The target was a gamma-glutamylcyclotransferase AIG2-like domain-containing protein from Deferribacterales, possibly a single domain of it, and the starting design was a 124-residue nanobody. All structures here were computed models, and the binding outcomes were predictions drawn from them, not measurements.

Target sequence: MIIFVYGTLMKGFSGHNEYLTGKEPEAKGYIKGELFHLPEGYPIAIENSVSEVYGEIYCVTEESLFRIREYEDIDEADPLYIEKAVKVYTDREVVQAAVFLASKRYEKQIREKGVPVLSGRWRDFIL

Starting nanobody, numbered sequentially along the chain: QVQLVESGGGLVQAGDSLRVSCAGSGFDDPFLAAGWFRQAPGKEREFVASISLGSRRYYADSVRGRFTISRDNAESMMYLQMNSLKPEDTAVYYCAASDQFISDHEDPELFEYWGQGTQVTVSS

Predicted starting complex, target first:
Amino acid sequence: MIIFVYGTLMKGFSGHNEYLTGKEPEAKGYIKGELFHLPEGYPIAIENSVSEVYGEIYCVTEESLFRIREYEDIDEADPLYIEKAVKVYTDREVVQAAVFLASKRYEKQIREKGVPVLSGRWRDFIL
Amino acid sequence: QVQLVESGGGLVQAGDSLRVSCAGSGFDDPFLAAGWFRQAPGKEREFVASISLGSRRYYADSVRGRFTISRDNAESMMYLQMNSLKPEDTAVYYCAASDQFISDHEDPELFEYWGQGTQVTVSS
Repeated sequence: MIIFVYGTLMKGFSGHNEYLTGKEPEAKGYIKGELFHLPEGYPIAIENSVSEVYGEIYCVTEESLFRIREYEDIDEADPLYIEKAVKVYTDREVVQAAVFLASKRYEKQIREKGVPVLSGRWRDFIL
Repeated sequence: QVQLVESGGGLVQAGDSLRVSCAGSGFDDPFLAAGWFRQAPGKEREFVASISLGSRRYYADSVRGRFTISRDNAESMMYLQMNSLKPEDTAVYYCAASDQFISDHEDPELFEYWGQGTQVTVSS
């Protein structure tokens, strides 16, 4: 399974230390979308053609992906994040990967109350 | 007008379980943060638990592993399941909510809306 991560699951953050322990990214790249920081301490991306969201690609086992899905709470009745297969643009190729993105239900609240990350690079924003 | 109403309090024995509920009304959108605080007689209001829109759950150390916070955004409900209750859990329990993302879930001043409270009494 191929995933793209752009927040706390990136190398050097707490989610990576717990769910991707010891793994290196297969590649770096971006998806089409807009990135927001939530003051609670994590980011969320809205998929669209407006900008780019930068992150890391990982190859994961089904077990690891199951744990990551629990971490993202995608099985809740009314989840904030949804899982979607999207195109990730890298220096060498375009890769299809699973990404955790904003549910359309909450896009309005995210735009109104979240902090835009205009660079699309959450690592640089938080540091 | 936004209103929060707690229910489900009562008198129980140490070791029992109890579930308190918070019903919200007067909202256009789901709360971005919601939580429970409690106040024992002669003490300041203290943080118990909170939950963000992103399903992250926060607990005071004194209740971690015994209490579980949950929410149902479709029904505008929030719940606190309290297991293994102790006499020191005796307090008035208040639900609270914010229509903002908040940076410190333990800070009651960041919550704009409050219920009137429900009494929980745990006898030894």

The nanobody sat on the target through all three CDR loops. In CDR1, D29 formed a salt bridge with target K108, P30 made a backbone hydrogen bond to Q109, and L32 lay against Q109 and K113. In CDR2, L53 met target L80 and Y106, R56 rested on Y42, and R57 paired with E76. In CDR3, F101 lay across target L38, P39, K113 and G114.

Each design changed a few binder residues in the parent, meaning the best design up to that point.

## Design 1: CDR1 and CDR2

Within the binder, P30V and S55R increased the predicted affinity for the target. P30's backbone hydrogen bond to target Q109 gave way to V30 packing against Y106. S55 had only grazed target D73 and E76, whereas R55 lay against both and hydrogen-bonded to the A77 backbone, plausibly suiting this acidic loop.

Binder D29 switched its salt bridge from K108 to R105, R57 lost E76, and F101 lost G114. Neither change could be credited alone, and both were carried into the new parent.

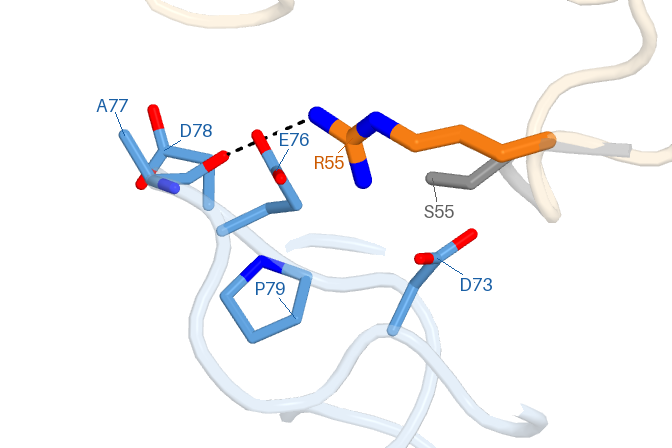
S55R beside target D73, E76 and A77, with the old side chain gray, the new one orange and target residues blue. These views use one predicted model apiece and draw its polar contacts as dashes; only those that persist from model to model count as bonds in the text.

## Design 2: the CDR2 tip

With L53I, G54D and R55Y, the target was predicted to be held more weakly. I53 kept target Y106 but lost L80, and Y55 gave up arginine's contacts for a faint touch on D78. Binder L32 also left Q109 and K113. These losses apparently outweighed D54's new hydrogen bond to target Y42, its packing on Y42 and L80, and a backbone bond from binder I102 to E40. The parent stayed.

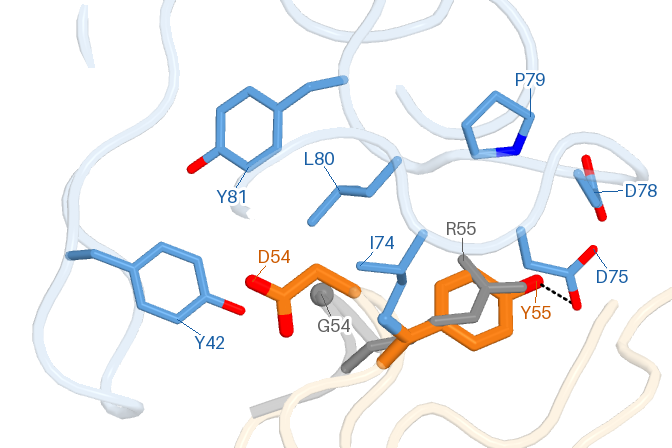
R55Y and G54D near target Y42, D78 and L80.

## Design 3: CDR1 and CDR3

The short version for D29A, Q100D and F101Y: likely much worse binding. The model could not place this variant reliably. In the parent, D29 had bonded to target R105 and Q109, Q100 had rested on K113, and F101 had covered L38, P39, E40, I110 and K113. Alanine removed a charge partner, and tyrosine may have pushed a hydroxyl into a largely nonpolar patch.

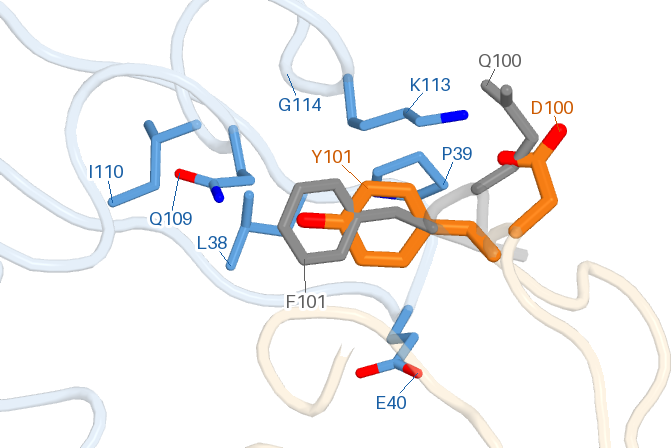
F101Y and Q100D near target L38, P39, I110 and K113.

## Design 4: CDR3

The pair F101W and S103L was predicted to fall far short of the parent, and no dependable pose emerged. S103 had only brushed target P39, while F101 had packed broadly around L38 and I110. The larger tryptophan may not have fitted there, although the leucine could also have contributed.

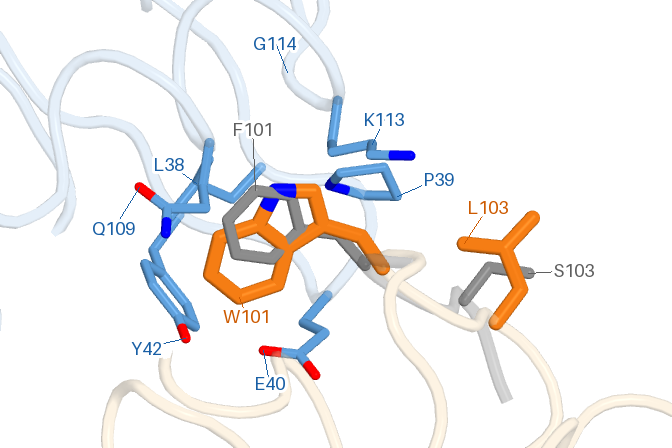
F101W and S103L near target L38, P39, E40 and K113.

## Design 5: positions 32 and 102

The L32H and I102N variant, set against the parent, was a much weaker predicted binder, with no settled placement. L32 had lain against target Q109 and K113, and I102 had skimmed P39 and E40. Both changes made a hydrophobic side chain polar, and histidine may have been a poor partner for the aliphatic stem of K113.

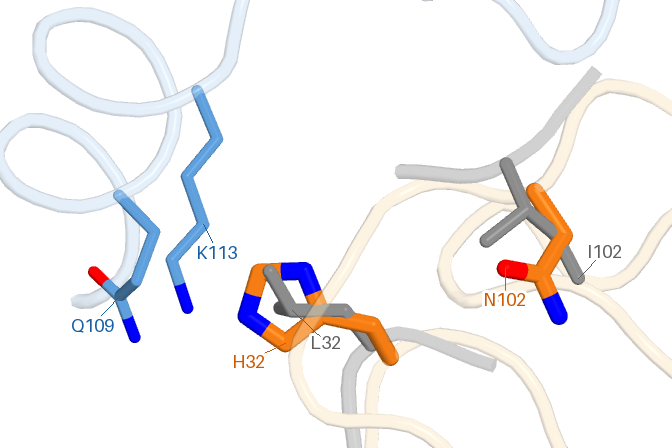
L32H and I102N, shown with target Q109 and K113.

## Design 6: CDR2 and CDR3

Together, R55K, F101W and I102N sharply decreased the predicted affinity and left the pose uncertain. Lysine kept the charge facing target D73 and E76, but lacked arginine's broad hydrogen-bonding group. F101W and I102N had each appeared in a design that fared badly, so this result said little about lysine itself.

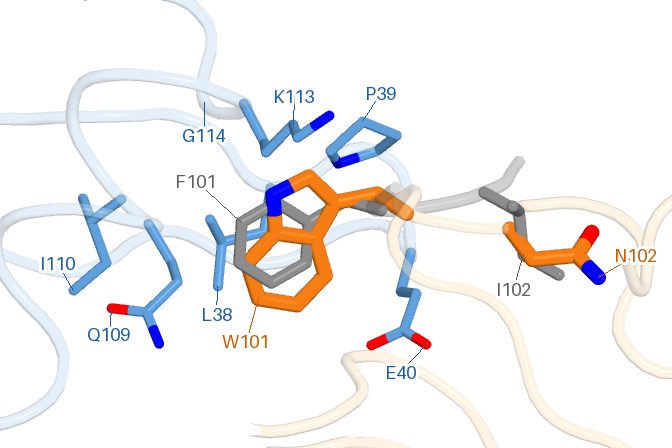
F101W and I102N, shown with target L38, P39, E40 and I110.

## Design 7: positions 32, 56 and 58

With L32F, R56S and Y58I, the modelled hold on the target was far weaker. F32 kept target Q109 but lost K113. R56 had packed against target Y42 and Y71 and hydrogen-bonded to Y71, whereas the short serine hardly reached Y42. I58 lost tyrosine's light touch on E40. A new hydrogen bond from binder H105 to E40 did not appear to compensate.

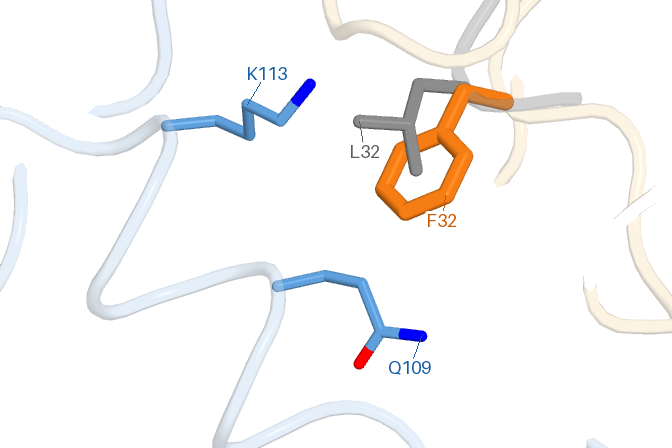
L32F beside target Q109 and K113.

## Design 8: positions 55 and 100

For R55S and Q100E, binding was likely about unchanged. S55 kept target E76 but lost the D73 packing and the A77 bond, while binder R57 regained its salt bridge to E76. E100 added a salt bridge to target K113 to glutamine's packing, though binder D99 lost its backbone bond to that lysine. Gains and losses may have cancelled, and neither change was kept.

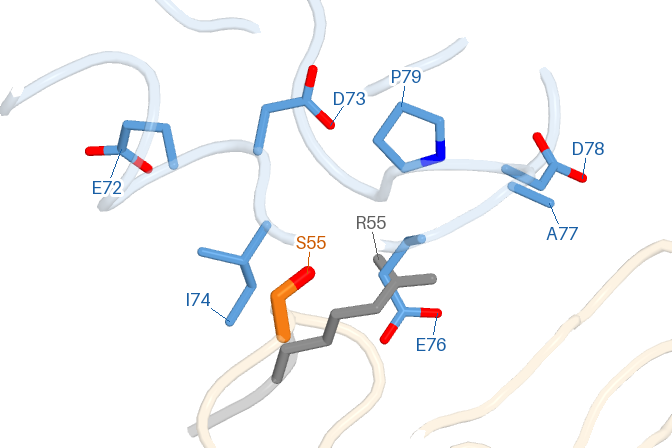
R55S beside target D73, E76 and A77.

## Design 9: positions 53 and 102

In the predictions, L53M with I102N performed far below the parent. M53 still met target L80 and Y106, and N102 grazed P39 and E40 just as isoleucine had. Only binder H105's packing on E40 disappeared, so the contacts did not explain so large a drop. Asparagine might have unsettled the CDR3 loop.

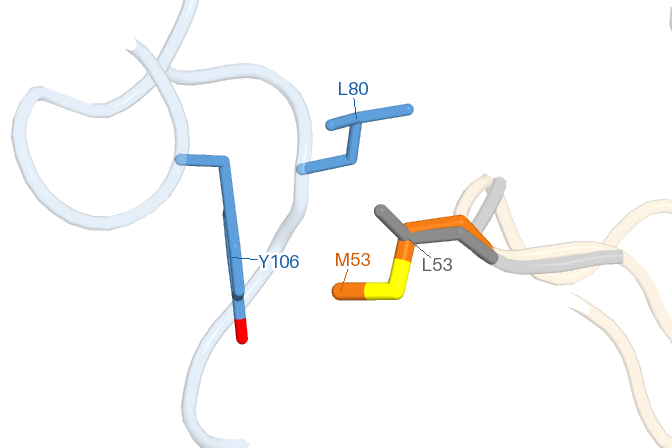
L53M beside target L80 and Y106.

## Design 10: positions 55, 101 and 103

The R55L, F101L and S103V variant was expected to bind far more weakly than the parent and had no trustworthy pose. L55 could not offer arginine's charge or side-chain hydrogen bond to the target's acidic loop, and L101 had less surface than phenylalanine to spread over L38, P39 and I110. Valine's part, at a position only just touching P39, was unclear.

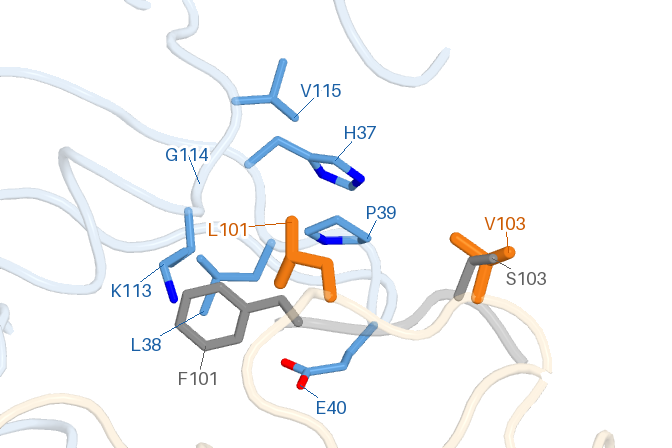
F101L and S103V laid onto the parent's pose, near target L38, P39, E40 and K113.

## Design 11: positions 32 and 100

The L32P and Q100S changes greatly lowered the computed affinity. Both shortened side chains that had rested on target K113: P32 only skimmed E40 and Q109, and S100 scarcely reached the lysine. Binder D29 also lost its salt bridge to R105. Uncovering K113 probably cost more than was recovered by binder V30's new backbone bond to Q109 and S103's packing on P39.

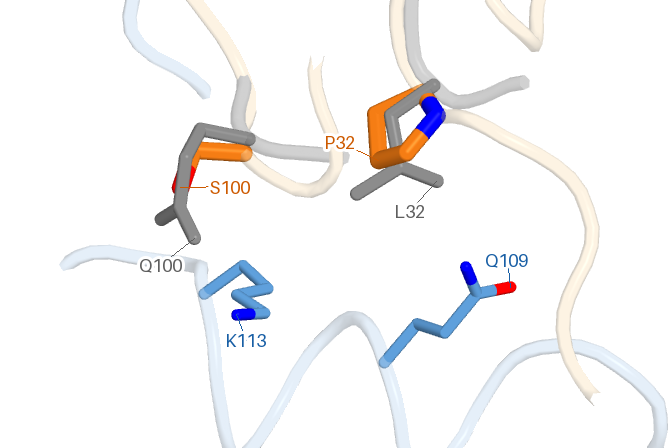
L32P and Q100S beside target Q109 and K113.

## Design 12: CDR2

With S52L and R56K, the target was expected to be held much more loosely. L52 lay against target E40 as serine had, but K56 kept no stable contact where arginine had engaged Y42 and Y71. Binder R55 lost its A77 bond, and H105 came off E40. Positive charge alone seemed insufficient at 56, perhaps because arginine's flat guanidinium group sits better on aromatic rings.

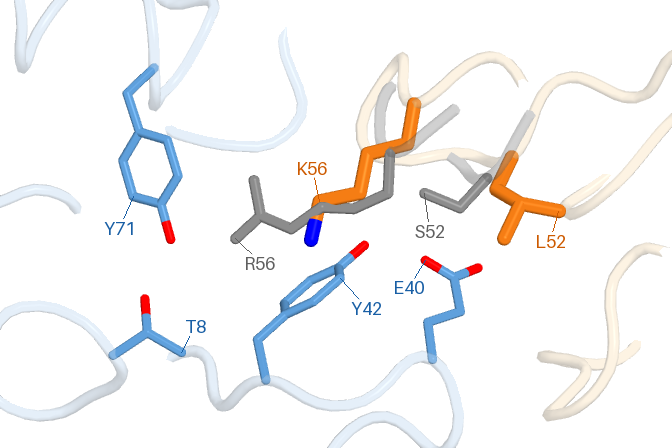
R56K and S52L near target E40, Y42 and Y71.

## Design 13: positions 53, 55 and 58

In short, L53I, R55L and Y58I likely made binding much worse. I53 kept target L80 and Y106, and L55 still lay against D73 and E76, though without the A77 bond. I58 lost the faint E40 contact. Binder N73 and H105 gained hydrogen bonds to target D78 and E40, respectively. The contacts explained the size of the drop poorly, though a purely nonpolar residue among acids may have contributed.

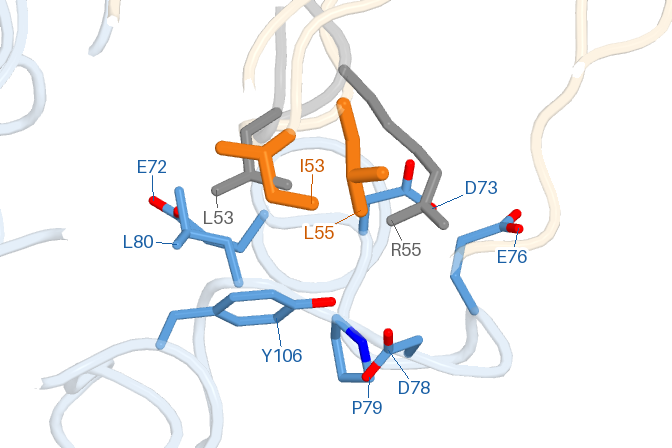
R55L and L53I near target D73, E76, L80 and Y106.

## Design 14: positions 54, 56 and 99

The set G54V, R56V and D99W ranked far below the parent in predicted binding, and its placement was unresolved. G54 had sat close to target Y42, D73 and L80, where a branched side chain may have strained the turn. Valine at 56 lacked arginine's reach toward Y42 and Y71, and tryptophan added bulk where D99 had made a backbone bond to K113.

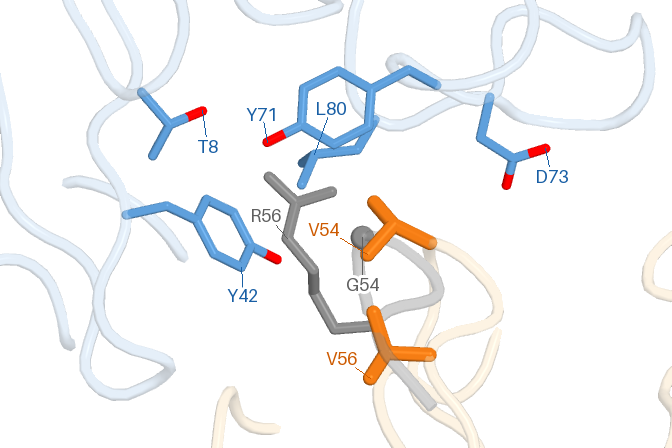
G54V and R56V near target Y42, Y71, D73 and L80.

## Design 15: positions 54, 100 and 101

Against the parent, the G54K, Q100K and F101L variant was a far weaker computed binder and could not be positioned with confidence. K54 put a long chain where glycine had skirted target Y42 and L80. K100 may have been repelled by target K113, and L101 again removed the aromatic ring that had covered L38 and I110.

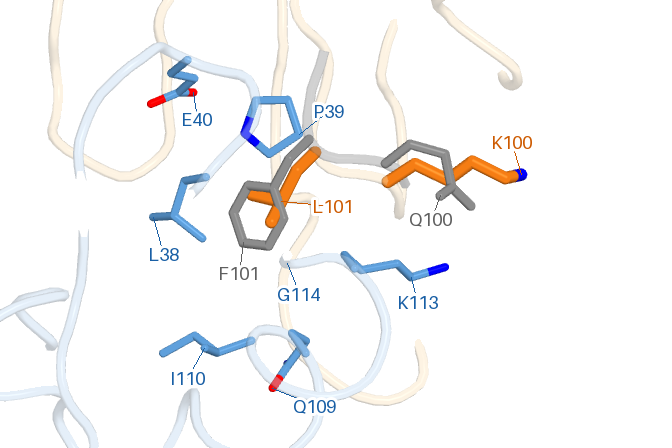
F101L and Q100K near target L38, P39, I110 and K113.

## Design 16: positions 53, 55 and 102

Within the binder, L53V, R55W and I102L raised the predicted affinity. V53 kept target L80 and Y106, and L102 touched P39 and E40 as lightly as isoleucine had. W55 retained the packing on D73 and E76, extended it to D78, and hydrogen-bonded to the backbone of D78 instead of A77. A broad ring with a hydrogen-bond donor plausibly suited this loop, though tryptophan was not tested alone.

Binder V30 gained a backbone bond to Q109 and framework N73 bonded to target D78, while the D29 salt bridge to R105 and the D99 bond to K113 were lost. All three changes went into the new parent.

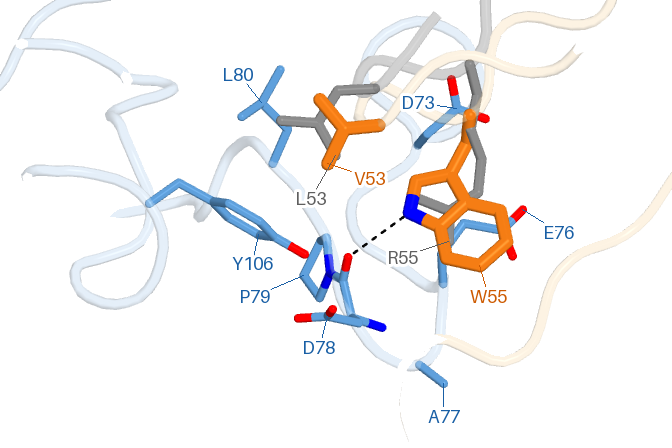
R55W and L53V near target D73, E76, D78, L80 and Y106.

## Design 17: all three loops

With L32M, V53P and F101N, the predicted grip was far weaker, and no reliable pose was found. Methionine replaced the leucine on target Q109 and K113, and proline may have distorted CDR2 where valine had met L80 and Y106. The small, polar asparagine was unlikely to match phenylalanine's cover of L38, P39 and I110.

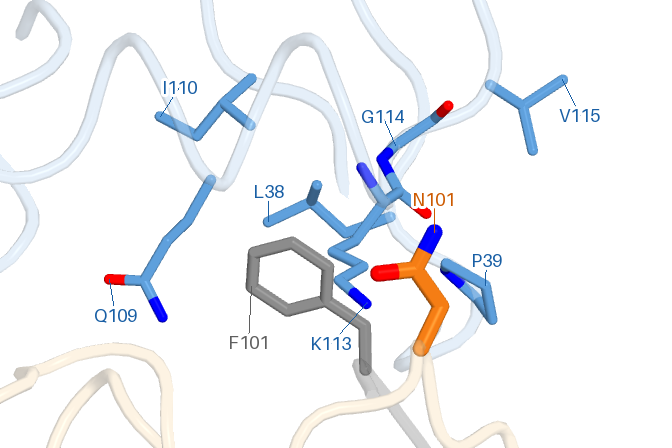
F101N laid onto the parent's pose, near target L38, P39, I110 and K113.

## The final design and the target's preferences

Design 16 was the best overall, with a confidently modelled interface and far better predicted binding than the start. It differed from the start by P30V, L53V, S55W and I102L.

Final nanobody: QVQLVESGGGLVQAGDSLRVSCAGSGFDDVFLAAGWFRQAPGKEREFVASISVGWRRYYADSVRGRFTISRDNAESMMYLQMNSLKPEDTAVYYCAASDQFLSDHEDPELFEYWGQGTQVTVSS

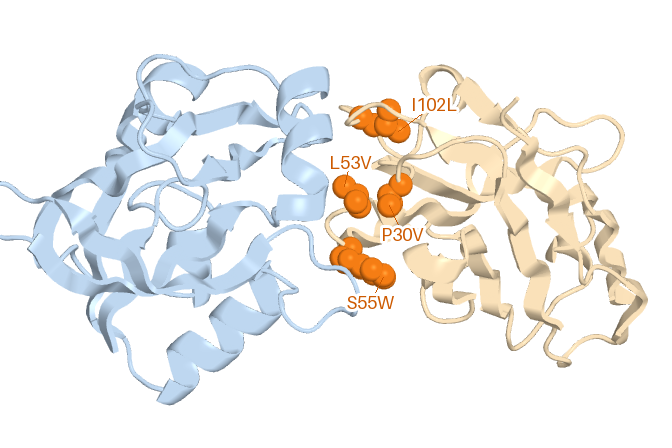
The final complex, with the target pale blue, the binder pale orange and side chains that differ from the start as orange spheres.

Because changes always came in groups, preferences at single positions remained inferences. The predictions favored keeping binder F101 over target L38, P39, E40, I110 and K113, L32 against Q109 and K113, and R56 on Y42. Every design that replaced any of these fared far worse.

They also favored modest aliphatic side chains at binder 30 and 53, facing target Y106 and, for 53, L80. At 55, a large side chain that could pack along the acidic loop and hydrogen-bond to its backbone featured in both improvements, with no need for a positive charge. Framework N73 supported that edge through target D78 and Y106, and binder H105 rested on E40. Binder D29 ended against Q109 but near the like-charged E112, a possible weak spot.

The predictions argued for keeping G54 and Y58 and an aliphatic residue at 102. They argued against asparagine at 102, and against shortening the side chains that covered target K113 or placing a lysine beside it.